# Fitting a minibinder to an SH3 domain-containing protein

How does a small protein grip a surface where oily and charged groups sit side by side? The site on this target, an SH3 domain-containing protein from Salipaludibacillus, is mostly helical, with leucines and tyrosines among acids, amides and lysines. Covering the nonpolar groups releases water, but a polar group covered along with them needs a new partner.

Target sequence: MVGYYISLRKFSHPVRCLGRKGTPSASLHIKAGDVIEVTNDCKLFKGAGWFFMVEVNGKNCGFIAHEELVNYLNDKKLVTMLDIELHINYLKYKLDLALDERNKVCFNAYTKKLTDYLILKTELEKYAVKKEFFSFV

Starting binder, 80 residues: DLSAIERAEEALDRIESSDLSPEEIKERRKAVLESILEKFEDRLLKYLPEAYEILMSRIDSPSGEELRSVIRFLIDFFSE

The two are predicted to dock like this:
Amino acid sequence: MVGYYISLRKFSHPVRCLGRKGTPSASLHIKAGDVIEVTNDCKLFKGAGWFFMVEVNGKNCGFIAHEELVNYLNDKKLVTMLDIELHINYLKYKLDLALDERNKVCFNAYTKKLTDYLILKTELEKYAVKKEFFSFV
Amino acid sequence: DLSAIERAEEALDRIESSDLSPEEIKERRKAVLESILEKFEDRLLKYLPEAYEILMSRIDSPSGEELRSVIRFLIDFFSE
């Protein structure tokens, strides 16, 4: 679970204040292209499970439940660098097919998706590569 | 071919629910990734050679999240 992720789309995460009475007090608003670091700072809360400290675009944003992080991955709201790289390769293949078939609608759609993914890759590289250079595990 | 992907997903589920040591988990994840790559190698090299190279670079120590990403990618690519 520890590592770097990037958001594919806008969504809100309900935030709980850890160590307080369990009143949900706010929402964390995540936008497409936000880089989420799940850190190794984790805590077990009785009746609620494991929580991980996260940073959004380099800013500490508190703890998120492991179960919610897994849900965001399963829903493809958050993805890894591997997800991005594989999907860029897939989109290049689909663009070549659209060109061969002279399918302008598909070509335009896949071009837009490829452009979006290339931007996401660039954003994620700003954080993941620099942190790994300084011995991040 | 989709059945091979489904078997790999089931194998990951068993690994994640097991009482294996961290070292045993890593070895079993590597075996799952190697099996997937062996099964789809010819098609990946034919259609997505860059994707194949990316996957080979991760074969020594794949994470559980990375393996699930590979499985979802293969489903998307081969199921259309």
């Amino acid at each position: 679970m520890v590592g770097y992720y990037i958001s594919l789309r806008k969504f809100s995460h309900p935030v709980r204040c850890l160590g307080r009475k369990g009143t949900p007090s706010a929402s964390l608003h995540i936008k497409a292209g936000d880089v989420i670091e799940v850190t190794n700072d984790c805590k077990l809360f009785k009746g609620a499970g494991w929580f991980f400290m996260v940073e959004v675009n380099g800013k500490n944003c508190g703890f998120i439940a492991h179960e919610e992080l897994v849900n965001y991955l399963n829903d493809k709201k958050l993805v890894t660098m591997l997800d991005i790289e594989l999907h860029i390769n897939y989109l290049k293949y689909k663009l070549d097919l659209a060109l061969d078939e002279r399918n302008k609608v598909c070509f335009n759609a896949y071009t837009k998706k490829l452009t979006d993914y290339l931007i996401l890759k660039t954003e994620l590289e700003k954080y993941a590569v620099k942190k790994e250079f300084f011995s991040f595990v | 071919d989709l059945s091979a992907i489904e078997r790999a997903e089931e194998a990951l589920d068993r690994i994640e629910s097991s009482d294996l040591s961290p070292e045993e988990i890593k070895e079993r994840r590597k075996a799952v990734l190697e099996s997937i790559l062996e099964k789809f190698e010819d098609r990946l090299l034919k259609y997505l050679p860059e994707a194949y190279e990316i996957l080979m670079s991760r074969i020594d120590s794949p994470s559980g999240e990375e393996l699930r990403s590979v499985i979802r990618f293969l489903i998307d690519f081969f199921s259309e």

Every structure here, and every effect on binding, is a computer prediction rather than a measurement. Each step makes one replacement in the current lead, the best design so far, and is judged against it.

## 1. E66F

E66, in the binder's fourth helix, rests against target L82. Would phenylalanine make a better neighbor for a leucine?

The replacement is expected to hurt, and it is dropped. The variant has no reliable placement on the target. The ring may be too bulky, or the lost charge may matter.

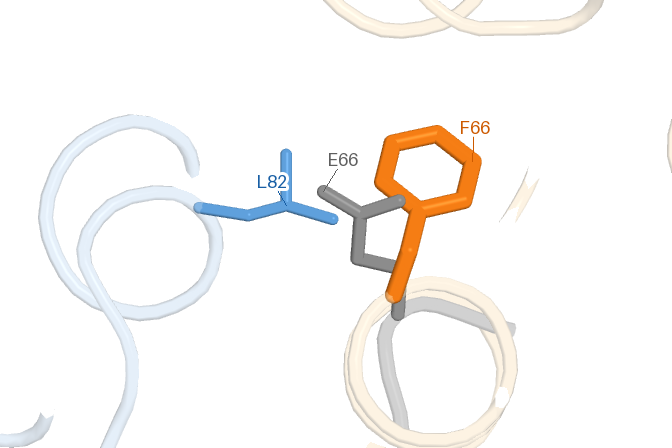
E66F beside target L82, with the old side chain in gray, the new one in orange and target residues in blue. The close-ups each come from a single predicted structure, whose polar contacts are dashed; the text follows the consensus of the predictions, so the two can differ.

## 2. S69L

On the same helix, binder S69 makes a hydrogen bond to target D83. What happens with leucine there?

Leucine is expected to hurt, so serine stays. The binder's position becomes uncertain, plausibly because a larger, nonpolar group crowds the aspartate and cannot bond to it.

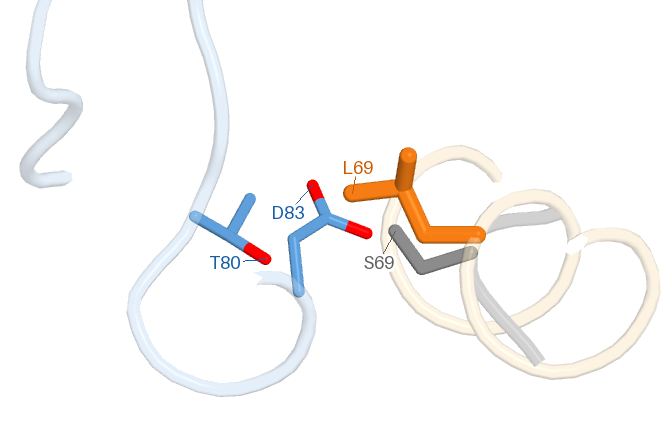
S69L, laid onto the earlier design's pose, with target T80 and D83.

## 3. L48A

Binder L48, in the loop before helix 3, lies against target Y93. Can alanine do the same job?

The prediction is that it hurts, and L48 remains. No convincing arrangement emerges, perhaps because a methyl group covers too little of the target.

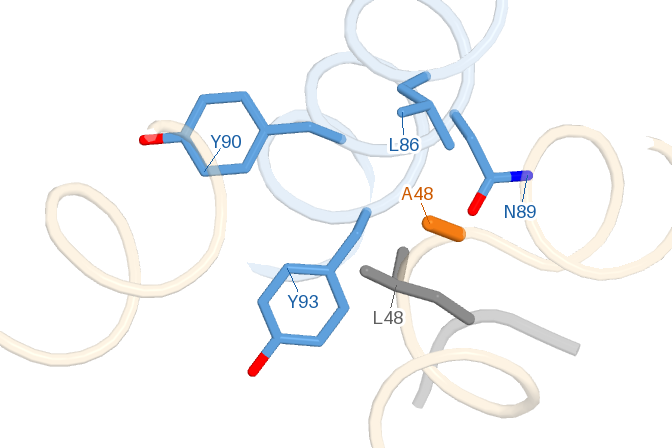
L48A, overlaid on the earlier pose, with target L86, N89, Y90 and Y93.

## 4. E65W

Binder E65, in helix 4, hydrogen-bonds to the backbone of target M1. What does a tryptophan ring offer in exchange?

Little difference is expected, and the current lead stands. W65 lies against the target's M1, V70 and L73, while binder R72 gains hydrogen bonds to the backbone of target L73 and N74. These gains may merely offset what the glutamate provided.

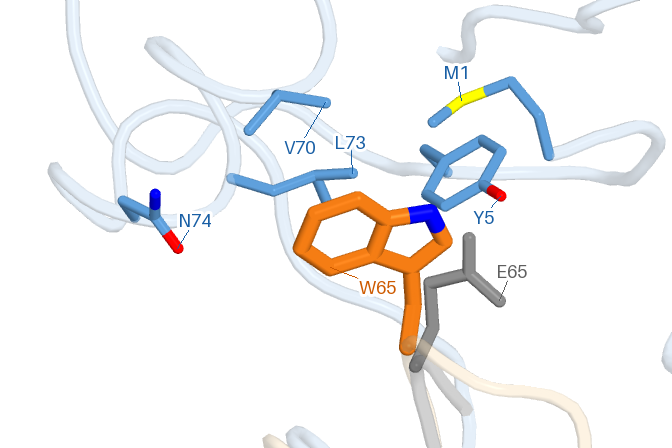
E65W among target M1, Y5, V70, L73 and N74.

## 5. F77W

Binder F77, further along helix 4, touches target Y90 and Y93. How does a larger ring fare?

It is expected neither to help nor to hurt, so F77 stays. Tryptophan keeps Y90 but loses Y93. Meanwhile, binder R58 forms a salt bridge with target E85 and binder E80 settles against Y90, in what looks like an even trade.

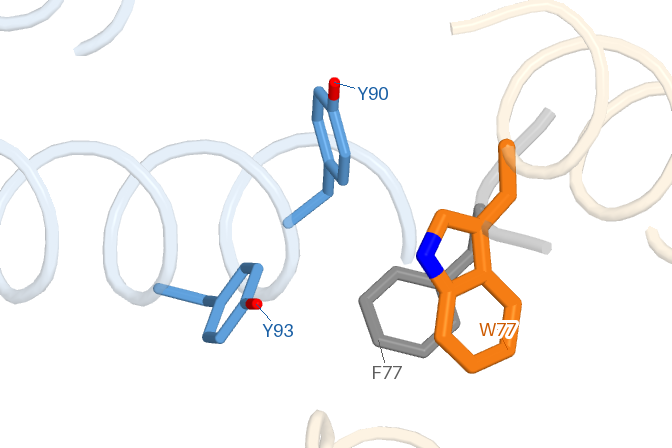
F77W with target Y90 and Y93.

## 6. E50S

Binder E50, in helix 3, only grazes target N89 and K92. Does shortening it to serine matter?

The change is expected to hurt and is set aside. The complex is left poorly defined, which suggests that the glutamate's reach, or its attraction to the lysine, counts despite the light contact.

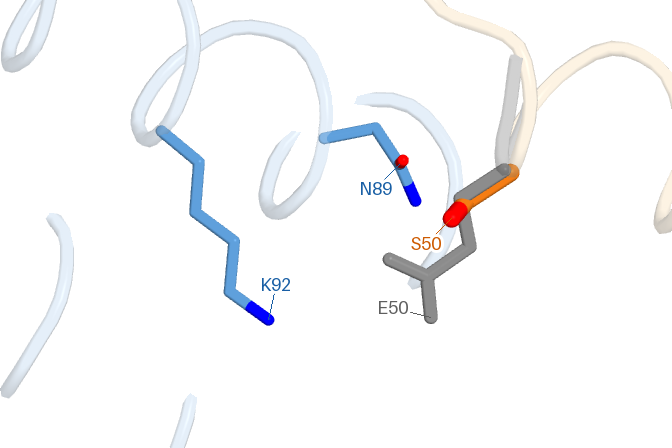
E50S near target N89 and K92.

## 7. E80T

E80, the binder's C-terminal residue, brushes target K94. What follows from making it threonine?

Predicted binding is about unchanged, and E80 stays. The variant cannot be placed with confidence, so this is weak evidence that the position is tolerant.

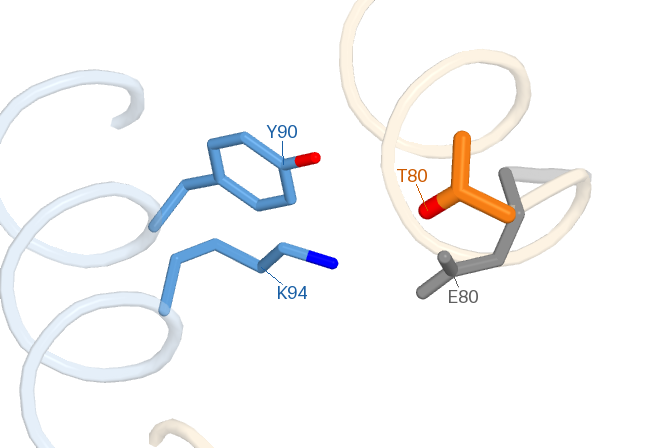
E80T near target Y90 and K94.

## 8. V70N

The binder's own V70, in helix 4, lightly touches target L82 and L86. Will the similarly sized asparagine serve?

Asparagine is expected to hurt, and valine is retained. No dependable pose is found. An amide facing leucines would probably give up water without gaining a hydrogen bond.

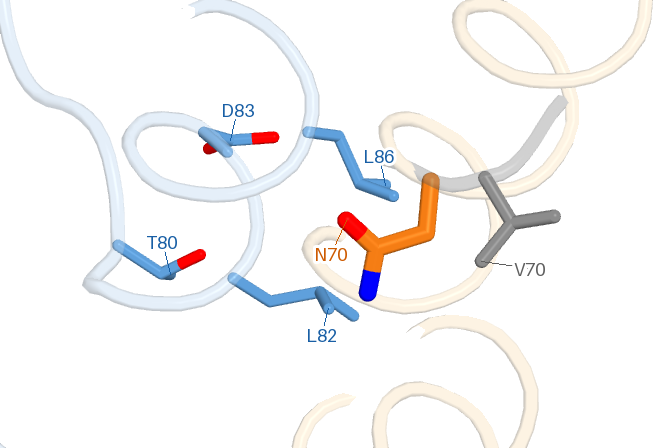
Binder V70N, laid onto the earlier pose, with target T80, L82, D83 and L86.

## 9. L55E

Binder L55, in helix 3, sits against target L86. How would a glutamate do there?

This replacement is expected to hurt and goes no further. The docking is uncertain, likely reflecting the cost of pressing a charge onto a nonpolar patch.

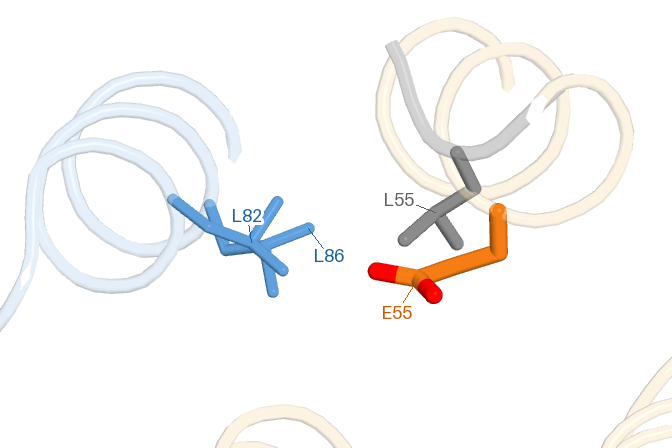
L55E facing target L82 and L86.

## 10. P62L

Binder P62, in the loop before helix 4, has no consistent contact with the target. What does leucine change?

It is expected to help, and P62L enters the current lead. L62 just reaches target L82. It may extend the nonpolar contact, or removing proline may let the loop settle differently.

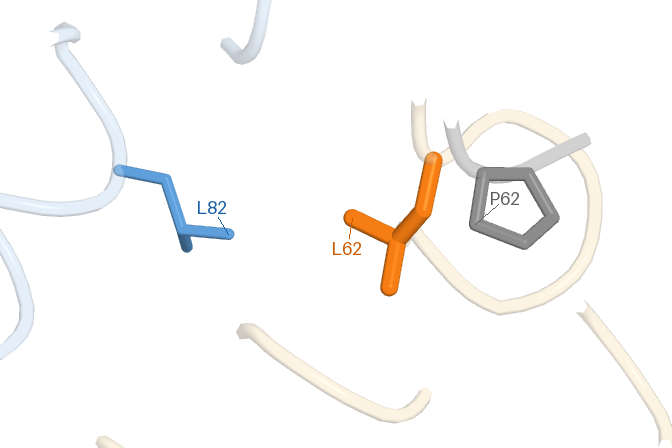
P62L near target L82.

## 11. E66Q

Binder E66 still rests on target L82. What about glutamine, which keeps the shape and removes the charge?

Glutamine is expected to hurt, so E66 stays. Q66 touches L82 too, leaving the contacts unable to explain the loss. Since phenylalanine also fares worse, the negative charge may be what matters.

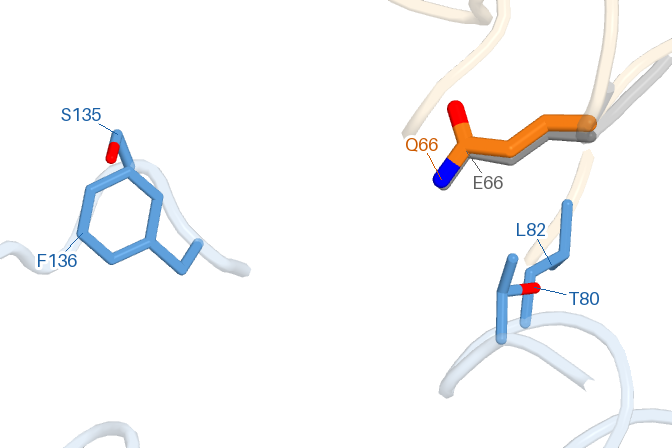
E66Q with target T80, L82, S135 and F136.

## 12. E65H

In the current lead, binder E65 lies against target M1 and L73. How does histidine compare?

Histidine is expected to help and is carried forward. H65 keeps the L73 contact without M1, and binder I54 now meets target E85. A compact, polar ring may suit this spot better than tryptophan, though the two are tested in different backgrounds.

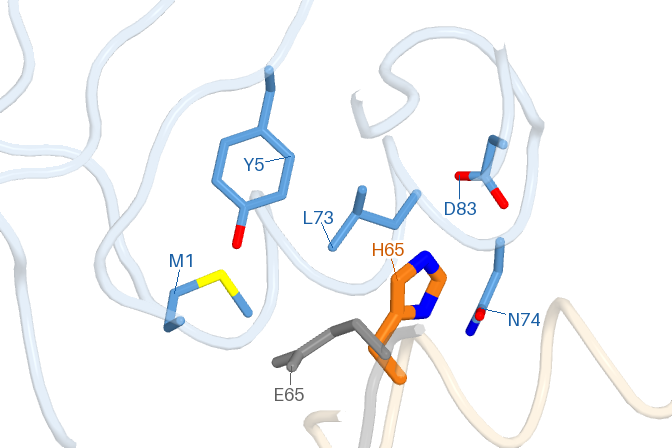
E65H among target M1, Y5, L73, N74 and D83.

## 13. L48R

Binder L48 now leans on target N89. Can a long, charged arginine take its place?

Arginine is expected to hurt badly, and leucine remains. The variant finds no trustworthy position. Taken with the alanine result, this suggests a need for both bulk and nonpolar character.

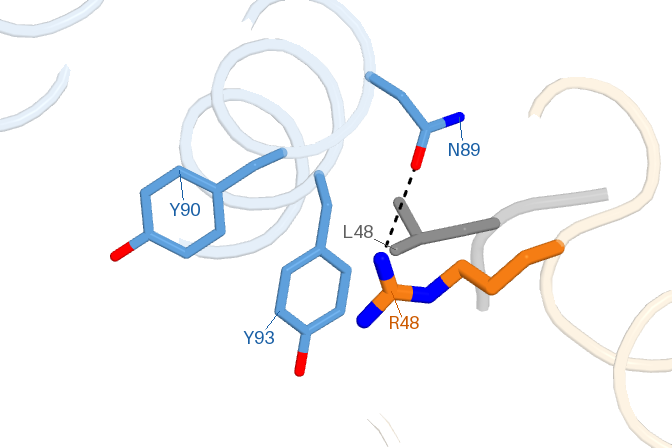
L48R with target N89, Y90 and Y93.

## 14. E66I

Binder E66 continues to touch target L82. Would isoleucine, nonpolar but smaller than phenylalanine, suit it?

A large loss in binding is predicted, and E66 is kept. The pose is again unreliable. Every replacement tried here removes the charge, and isoleucine's branching near the backbone may also strain the helix.

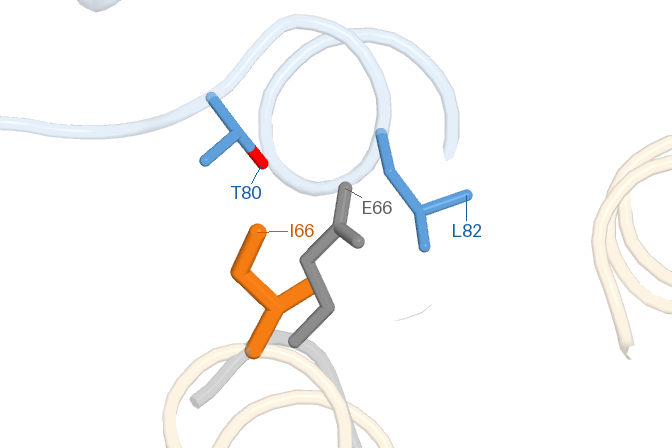
E66I beside target T80 and L82.

## 15. E41K

Binder E41, in helix 2, makes no lasting contact with the target. What does reversing its charge do?

The reversal is expected to help, so E41K joins the current lead. K41 makes no lasting contact either. The cause is unclear, though the binder's fold or overall charge could be involved.

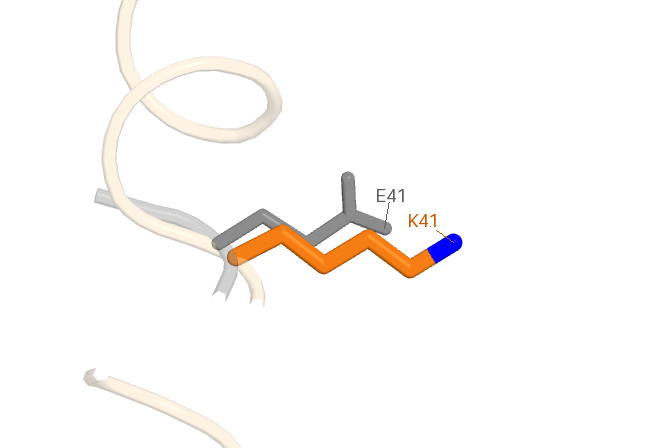
E41K, with no target residue close enough to be drawn.

## 16. E80W

Binder E80 now forms a salt bridge with target K94. Is a tryptophan near the target's tyrosines worth more?

Tryptophan is expected to hurt and is not adopted. It only skims target Y93, apparently too little to repay the lost charge pair.

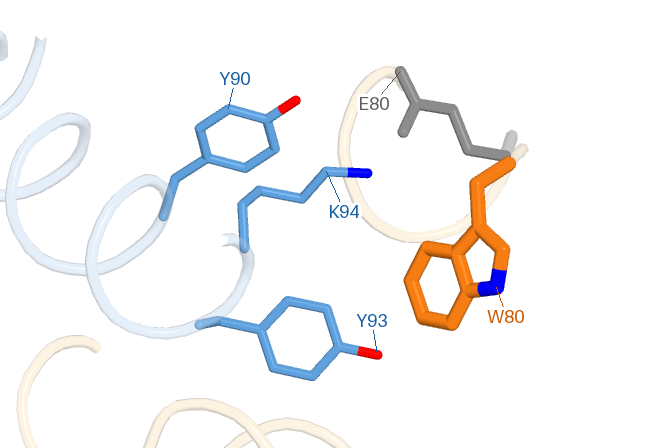
E80W with target Y90, Y93 and K94.

## 17. I54R

Binder I54, in helix 3, lies against target E85. What happens when it becomes arginine?

I54R is expected to help and becomes part of the current lead. R54 keeps the contact and adds a salt bridge to E85, the likely source of the gain.

The surroundings shift too. Binder E50 gains packing and a backbone hydrogen bond with target N89, and binder L55 reaches target L82. Binder L48 leaves target Y93, and binder E66 leaves L82.

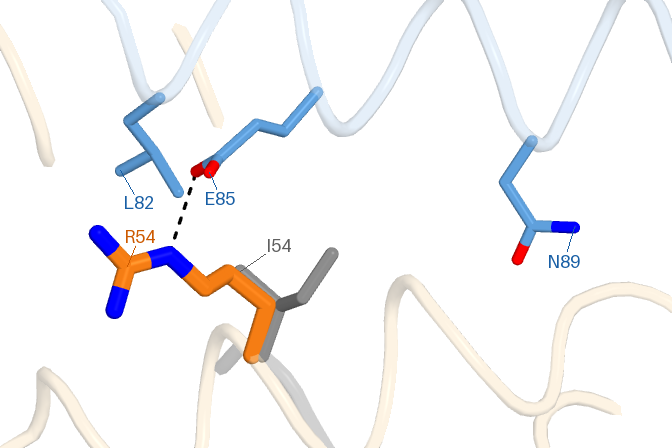
I54R with target L82, E85 and N89.

## 18. E80W

With R54 in place, binder E80 lies against target Y90, hydrogen-bonds to it and pairs with target K94. How does tryptophan fare in this setting?

Here it is expected to hurt severely, and glutamate stays. W80 holds no steady contact, and binder E50 loses its packing and backbone bond with target N89. The penalty may be larger because E80 now has more to lose, whereas it only brushed the target when threonine was tried.

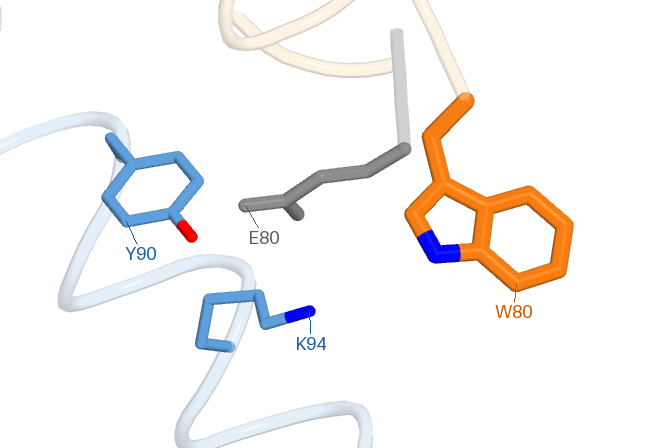
E80W near target Y90 and K94.

## 19. L67I

Binder L67, in helix 4, has no regular contact with the target. Does its isomer, isoleucine, make any difference?

The swap is expected to help, and it is kept. I67 also stays clear of the target, but neighboring binder R68 gains a hydrogen bond to target N74. A small adjustment in the helix's packing could be responsible.

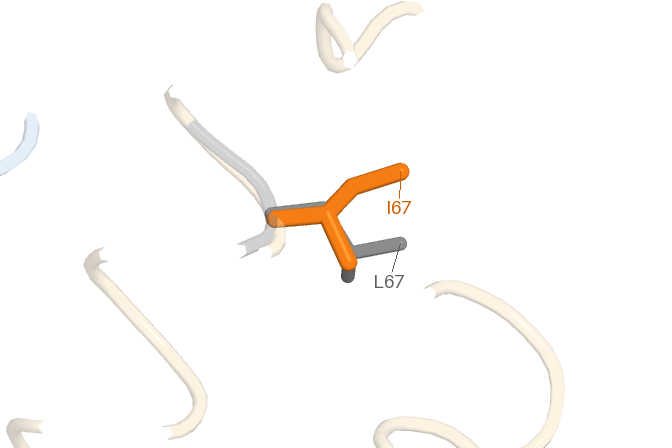
L67I, with no target residue near enough to be shown.

## What this target wants

The best design overall carries E41K/I54R/P62L/E65H/L67I. It is predicted to bind far better than the start, with a confidently modelled interface.

Final binder: DLSAIERAEEALDRIESSDLSPEEIKERRKAVLESILEKFKDRLLKYLPEAYERLMSRIDSLSGHEIRSVIRFLIDFFSE

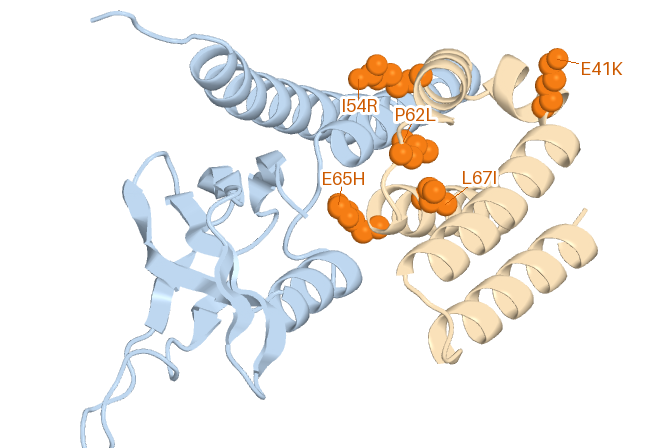
The whole final complex, with the target in pale blue, the binder in pale orange and side chains that differ from the start as orange spheres.

The predictions favor a nonpolar center. Binder L55 and V70 cover target L82 and L86, while the aromatic binder residues Y47, F73 and F77 cover the stretch formed by target L86, Y90 and Y93. Binder L48, against target N89, does better as leucine than as alanine or arginine. Y47 and F73 are never varied, so the case for them rests on modelled contacts alone.

Around that center, the predictions favor matched polar partners. Binder R54 pairs with target E85, and binder E50 with target K92. Binder E50 and A51 also make backbone hydrogen bonds with target N89. Along helix 4 and its tail, the binder's H65 bonds to target Y5 and lies against L73, its R68 bonds to N74, its small S69 to D83, and its E80 to Y90.

The changes to avoid, by these predictions, are polar side chains at binder positions 55 and 70, leucine at 69, serine at 50 and tryptophan at 80. Glutamate is preferred at 66 over every alternative tried, although it holds no steady target contact in the final model. Binder L62, K41 and I67 are favored too, so positions with little or no direct contact also deserve testing.